# Fitting a nanobody to a DUF6894 domain

A site that mixes nonpolar and acidic side chains asks two things of a binder: to bury the former and to leave the latter paired or solvated. The target, a DUF6894 domain-containing protein from an unclassified Methylobacterium, presents such a mixture across strands, loops and a helical face.

Target sequence: MSERFYFDLENGVITISDKEGVEAASLEEAMDEARKVISEMAEEIAEAFPGETWLLVVRDEAGSLVARLPIKA

Starting nanobody: QVQLVESGGGLVQAGGSLRLSCAASRSNVLIFEMGWYRQAPGKQRELVADINIYGRTKYADSVKGRFTIARDNAKNTAYLQMNSLKPEDTAVYYCNADFIEGQPVTLWGQGTQVTVSS

Predicted complex (target, then binder):
């Protein structure tokens, strides 16, 4: 059985919702994917939004908050 | 202002291939979704393919296995590889992109004609 998790991007004013989500075998696998995504986008975020703090917000299929992770290198 | 620069369309025989490109005019924007829609005369505009910032792709059933979308984040560019083209693929193809410039913004390209002859 797999679960579906959603990775939203937030800066405290704007939320970019992940409409499709990602299938993962477990919460641990979803968190590993979230960390990978953060490492891949941190430089792009810093270039596009210098001086801003952005978060990757992980929610489960029910909409419950799982984690809020800063997008930093 | 950000603009989308499209290229790659044209006339091709059935069974042939084309590659469409869509590039943002500025490199320091975060584009969280890019894709193509197409519209044939007398039909509604339909999604062909899109790819989000996480690299996840979505395809119309009619193009699965024949078309591939990819993006190069360093160039803020998406590519649509169209293989095994059929006359039914004839349409104007519109690139679009969603990004943040103070607020969420959606841009559309001017459209690229793709014509597939039998």
């Amino acid at each position: 059985m797999s679960e579906r998790f959603y990775f939203d991007l937030e800066n405290g004013v704007i939320t970019i919702s992940d409409k499709e989500g990602v299938e993962a075998a477990s919460l641990e696998e979803a968190m590993d994917e979230a960390r990978k995504v953060i490492s891949e986008m941190a430089e792009e975020i810093a270039e596009a939004f210098p001086g801003e703090t952005w978060l990757l917000v992980v929610r489960d299929e029910a909409g419950s908050l799982v984690a809020r992770l800063p997008i930093k290198a | 202002q950000v603009q989308l620069v499209e290229s790659g369309g044209g006339l091709v025989q059935a069974g042939g291939s084309l590659r469409l490109s869509c590039a943002a005019s500025r490199s320091n924007v975060l584009i969280f979704e890019m894709g193509w829609y197409r519209q044939a005369p007398g039909k509604q505009r339909e999604l062909v393919a899109d790819i989000n910032i996480y690299g996840r792709t979505k395809y119309a059933d009619s193009v699965k296995g024949r078309f591939t979308i990819a993006r190069d984040n360093a160039k803020n560019t998406a590519y649509l590889q169209m293989n095994s083209l059929k006359p039914e693929d004839t349409a104007v193809y519109y690139c679009n992109a969603d990004f943040i410039e103070g607020q969420p913004v959606t841009l559309w390209g001017q459209g690229t004609q793709v014509t597939v002859s039998s």

Structures and changes in binding alike are computed, not measured. Numbering is sequential along each chain, without an antibody scheme. Substitutions are always in the binder, and each trial is compared with the parent, the best design so far.

## N28→G + I31→V + Y54→A

In CDR1, N28 grazes target E47 and A48, and I31 grazes E44. Y54 in CDR2 hydrogen-bonds to the target's F7 backbone and packs against F7, D18, V37, M41 and L56. The prediction is much weaker binding, with no reliable pose. Losing the large ring is the likeliest cause, though it is not isolated.

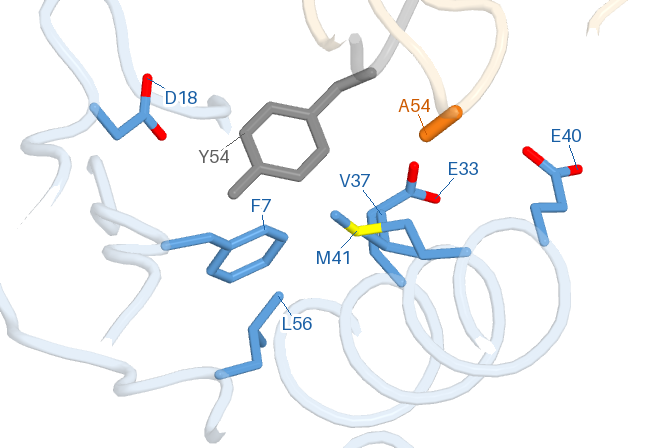
Y54→A beside target F7, V37 and M41, with the old side chain gray, the new one orange and target residues blue. These views use one predicted model apiece and draw its polar contacts as dashes; the description keeps to bonds found in a majority of the models.

## F32→Y + P104→L

F32 in CDR1 rests on target I16, while P104 in CDR3 has no steady contact. Together the substitutions raise predicted binding greatly, and both are kept. Y32 adds target L9 and L104 reaches I16, while binder I100 trades I14 for the target's W54. Fuller burial of this nonpolar patch probably helps.

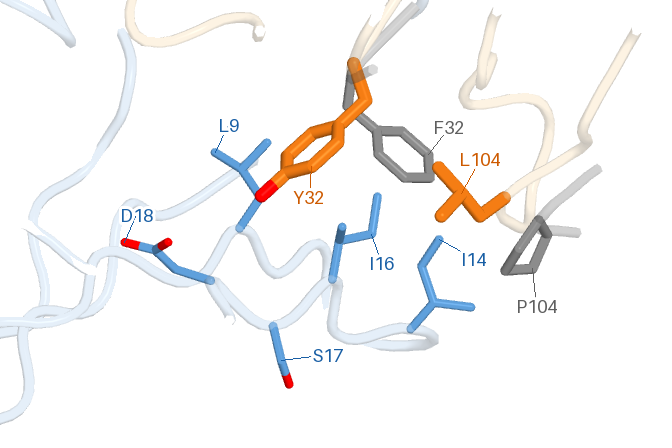
F32→Y + P104→L near target L9, I14 and I16.

## Y32→H + Y54→A + K58→H

Y32 covers target L9 and I16, Y54 retains its hold around F7, and K58 forms a salt bridge with E20. Against the parent, this variant is computed to be far worse and cannot be placed confidently. Alanine at 54 is again suspect, although the histidines also reduce nonpolar surface and positive charge.

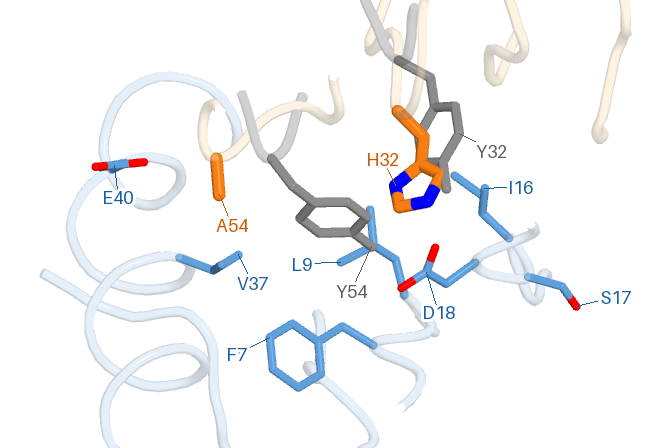
Y54→A and Y32→H near target F7, L9 and I16.

## N28→R + Q103→G

N28 only brushes target A48, as Q103 does I14. With these substitutions, the binder is expected to bind better, and it becomes the parent. R28 lies against target E47, while G103 remains marginal. Binder Y54 gains L9, and I53 loses M41. A long cationic side chain plausibly suits the acidic helix end, but the glycine may contribute.

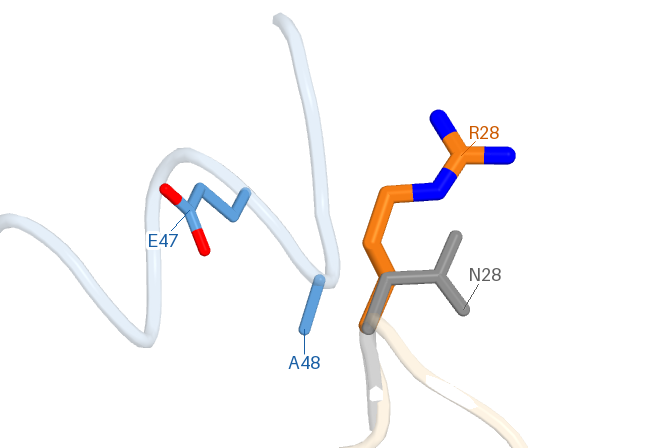
N28→R beside target E47 and A48.

## R28→I + I100→V + L104→Q

R28 contacts target E47, I100 packs against the target's I16, F49 and W54, and L104 also covers I16. Once they are replaced, the parent is predicted to be much the better binder. I28 finds no steady partner, V100 loses I16, and Q104 shifts to I14. Uncovering target I16 may be costly, as may losing the arginine.

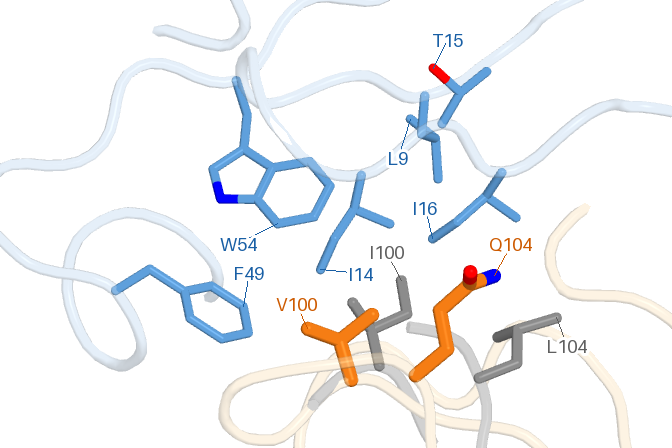
I100→V and L104→Q near target I14, I16 and F49.

## Y54→W + T57→I + I100→V

Y54 bonds to the target's F7 backbone amid F7, L9, V37, M41 and L56. T57 has no steady contact, and I100 touches the target's I16, F49 and W54. Predicted affinity rises, and all three substitutions are carried forward.

Binder W54 keeps the hydrogen bond and the F7 and L9 contacts, but otherwise turns to target I16, S17 and D18. V100 retains I16 and F49, while I57 remains uninvolved. Elsewhere, binder L30 gains A48, I53 regains M41 and L104 moves to I14, while Y32 loses L9 and R28 stops packing against E47. The broader indole plausibly spans strand and loop better.

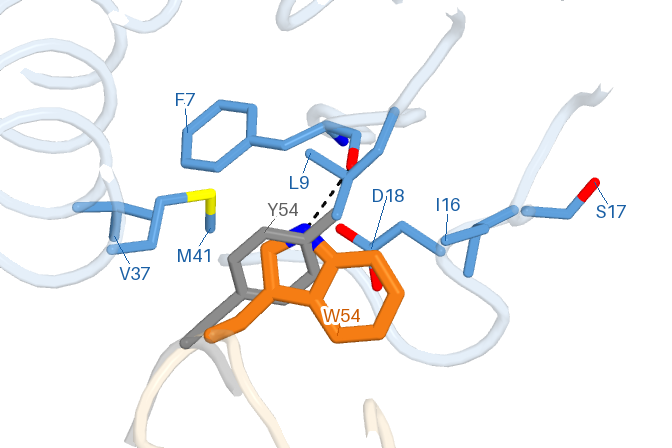
Y54→W among target F7, L9, I16 and D18.

## L30→I + G102→L

L30 nestles against target E44, I45, A48 and F49, and G102 skims I14. The forecast here is a large loss of binding. I30 keeps only I45 and F49, L102 makes no steady contact, and binder V100 and L104 lose F49 and I14, respectively. Branching nearer the backbone may fit the helix poorly, and CDR3 may need its glycine's flexibility.

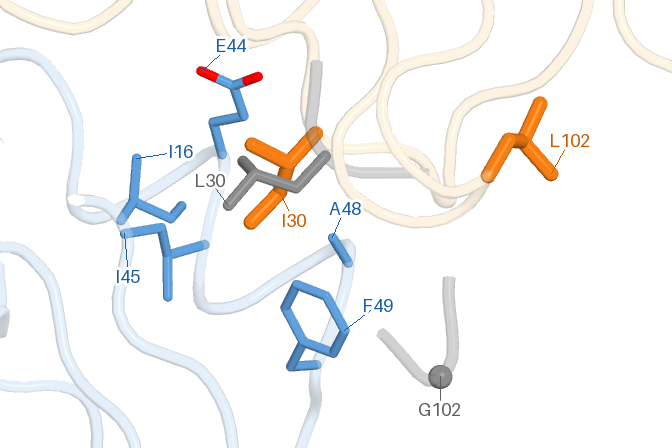
L30→I and G102→L near target E44, I45, A48 and F49.

## Y32→L + G102→L

Y32 sits on target I16, with G102 at the edge of I14. These changes lower modelled binding relative to the parent. L32 still reaches I16, but binder L104 again loses I14, which suggests that the shared L102 disturbs CDR3.

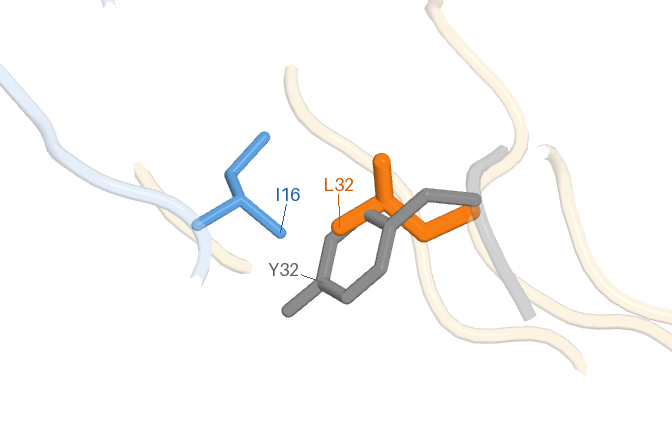
Y32→L beside target I16.

## I31→G + W54→Q + L104→V

I31 lightly touches target E44, W54 spans F7, L9 and I16 to D18, and L104 covers I14. The variant is predicted to be far worse than the parent and has no dependable pose. Glutamine can donate a hydrogen bond but lacks the ring's broad face, a plausible contributor.

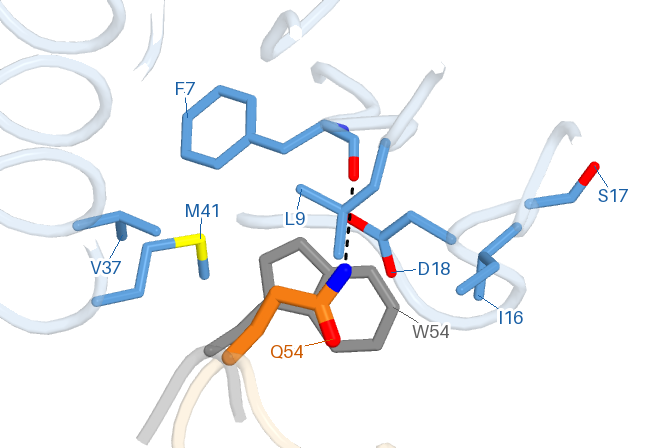
W54→Q near target F7, L9 and I16.

## W54→L + L104→I

Binder W54 both packs and hydrogen-bonds at target F7, while L104 meets I14. With the pair replaced, the binder is expected to bind less well. L54 touches only F7 and D18, without the hydrogen bond, and I104 moves to I16. Leucine's nonpolar bulk seems a partial replacement for the indole.

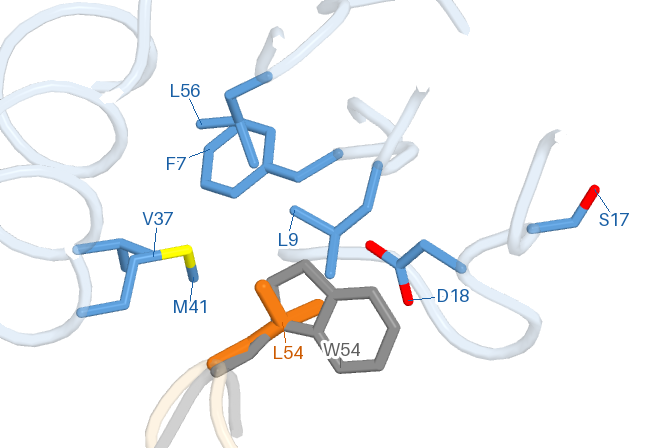
W54→L near target F7, L9 and D18.

## Y32→F + W54→Y

Y32 contacts target I16, and W54 bridges the F7 strand and the I16 loop. Restoring both starting residues leaves the parent far ahead in predicted binding. F32 keeps I16, and Y54 keeps the hydrogen bond but returns to V37, M41 and L56. Binder L30 loses A48, and framework R71 loses a salt bridge with target E44. The hydrogen bond alone appears insufficient.

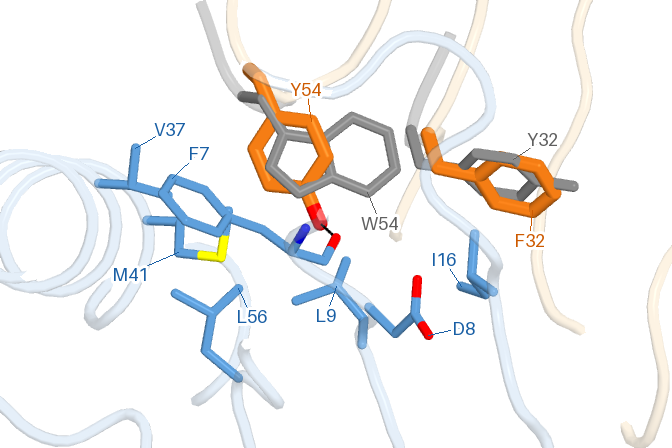
W54→Y + Y32→F near target F7, I16, V37 and M41.

## L30→D + R56→K

L30 lies against target E44, I45, A48 and F49, while R56 in CDR2 forms a salt bridge with D18 and rests on G21. Predicted affinity falls steeply, and no convincing pose emerges. Lysine preserves the charge, so suspicion falls mainly on a carboxylate placed against nonpolar residues and beside E44.

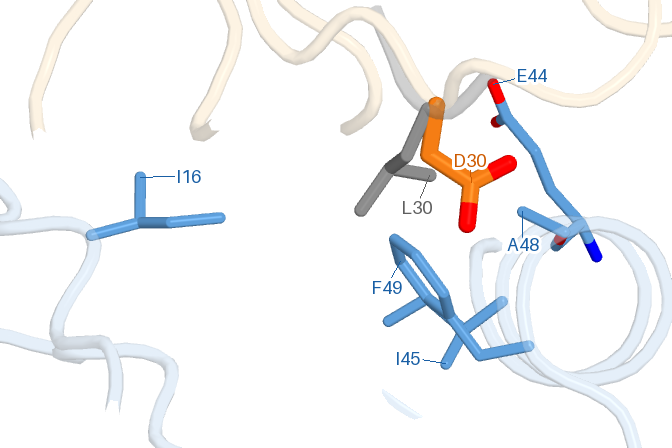
L30→D laid onto the parent's pose, near target E44, I45 and F49.

## Y32→L + R56→D

Y32 covers target I16, and R56 pairs with D18. The calculation gives much weaker binding and no trustworthy placement. Leucine at 32 was compatible with a pose earlier, which points to repulsion between binder D56 and target D18 and E20.

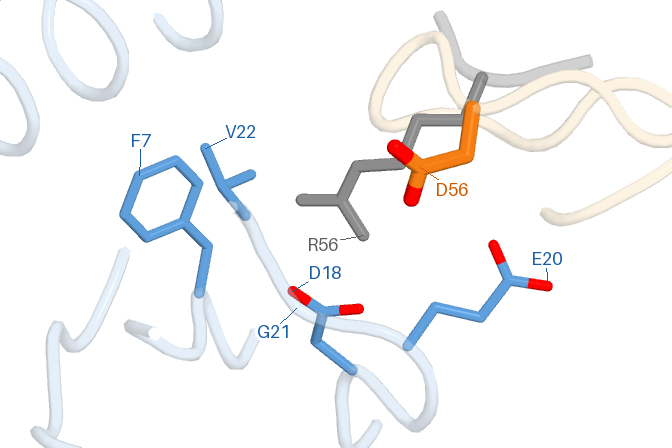
R56→D near target D18, E20 and G21.

## R28→H + R56→P

In this parent, R28 hydrogen-bonds to the target's E47 backbone, and R56 engages D18 and G21. Replacing both arginines reduces predicted binding. H28 packs against E47 without the bond, and P56 has no steady contact. A pose survives, so the salt bridge appears helpful but not essential.

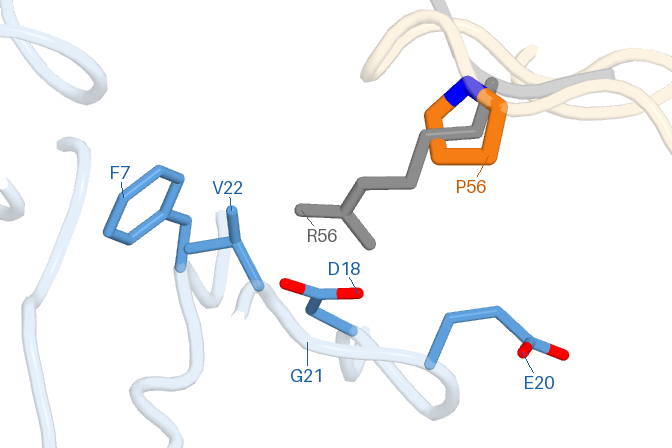
R56→P near target D18, E20 and G21.

## R28→F + V29→P

R28 bonds to the backbone of target E47, and V29 just reaches A48. Modelled binding is about equivalent, and the parent is retained. F28 has no steady contact, but P29 packs against A48 and F49, perhaps offsetting the lost bond.

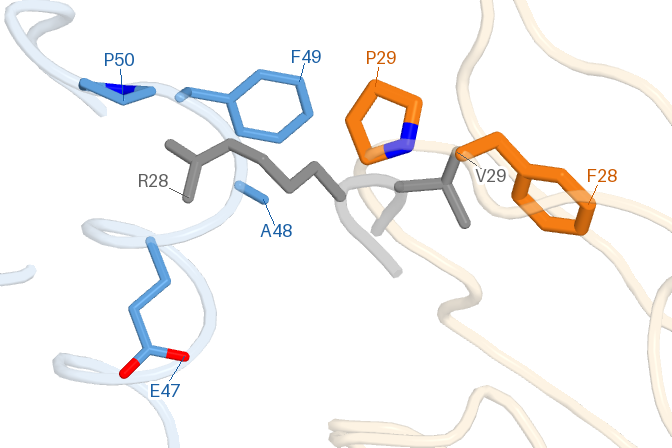
R28→F + V29→P near target E47, A48 and F49.

## W54→Y + V105→A

W54 covers target F7, L9 and I16 to D18, whereas V105 has no steady contact. This variant is expected to bind much worse. Y54 again leaves L9, I16 and S17 for V37, M41 and L56, and A105 stays uninvolved. The repetition supports tryptophan at 54, although the contacts do not explain why the leucine variant suffered less.

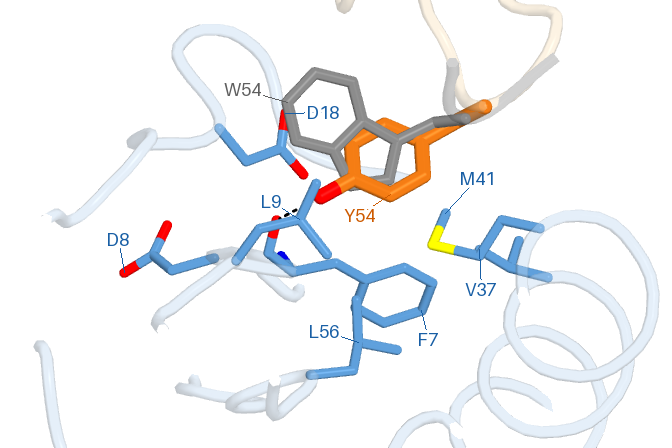
W54→Y near target F7, L9, V37 and M41.

## R28→L + L30→I + W54→N

R28 bonds to target E47, L30 fits beside I45 and F49, and W54 holds the F7 region. With all three changed, the parent is predicted to be far superior, and the variant has no credible pose. I30 permitted a pose before, so the small, polar N54 is the stronger suspect.

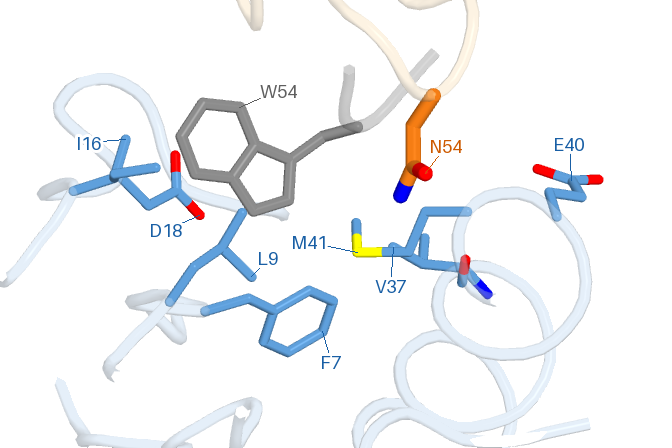
W54→N laid onto the parent's pose, near target F7, L9 and I16.

## Y32→K + R56→Q

Y32 packs against target I16, and R56 pairs with D18. Predicted affinity drops sharply. K32 still touches I16, while Q56 contacts E20 and bonds to the G21 backbone but forms no salt bridge. That loss and a charge beside nonpolar I16 may both contribute.

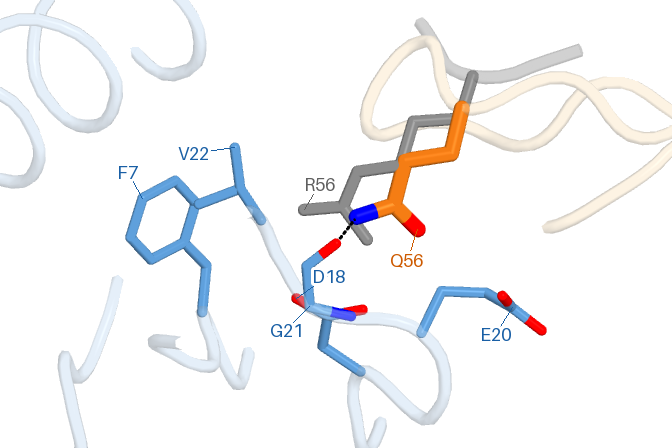
R56→Q near target D18, E20 and G21.

## What the predictions favor

The best design overall comes from Y54→W + T57→I + I100→V and also carries N28→R, F32→Y, Q103→G and P104→L. It has a confidently modelled interface and is predicted to bind far better than the starting nanobody.

Final sequence: QVQLVESGGGLVQAGGSLRLSCAASRSRVLIYEMGWYRQAPGKQRELVADINIWGRIKYADSVKGRFTIARDNAKNTAYLQMNSLKPEDTAVYYCNADFVEGGLVTLWGQGTQVTVSS

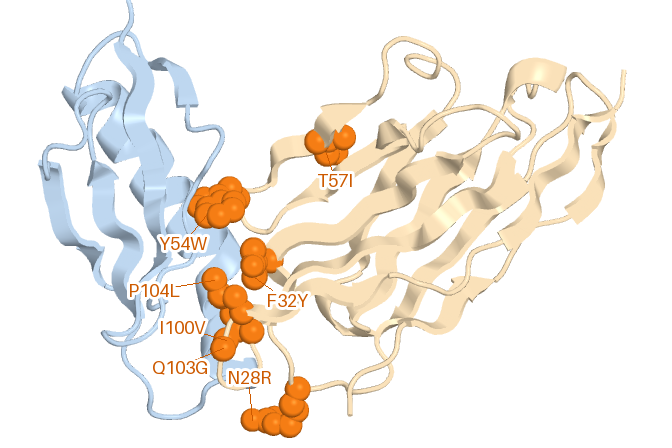
The final complex, with the target pale blue, the binder pale orange and side chains that differ from the start as orange spheres.

No substitution is tested alone, so these preferences are inferred. The predictions favor tryptophan at binder position 54, bonding to the target's F7 backbone while covering L9 and I16. Around it they favor L30 against the target helix and F49, I53 on M41, and Y32, V100 and L104 over the nonpolar surface of I14, I16 and F49. At the acidic rim, binder R56 pairs with D18 and R71 with E44, while R28, bonded to E47, appears more replaceable.

The predictions disfavor small or polar residues at 54 and, in this setting, a return to tyrosine there. They also argue against acids at 30 or 56, isoleucine at 30, lysine or histidine at 32, and leucine in place of G102.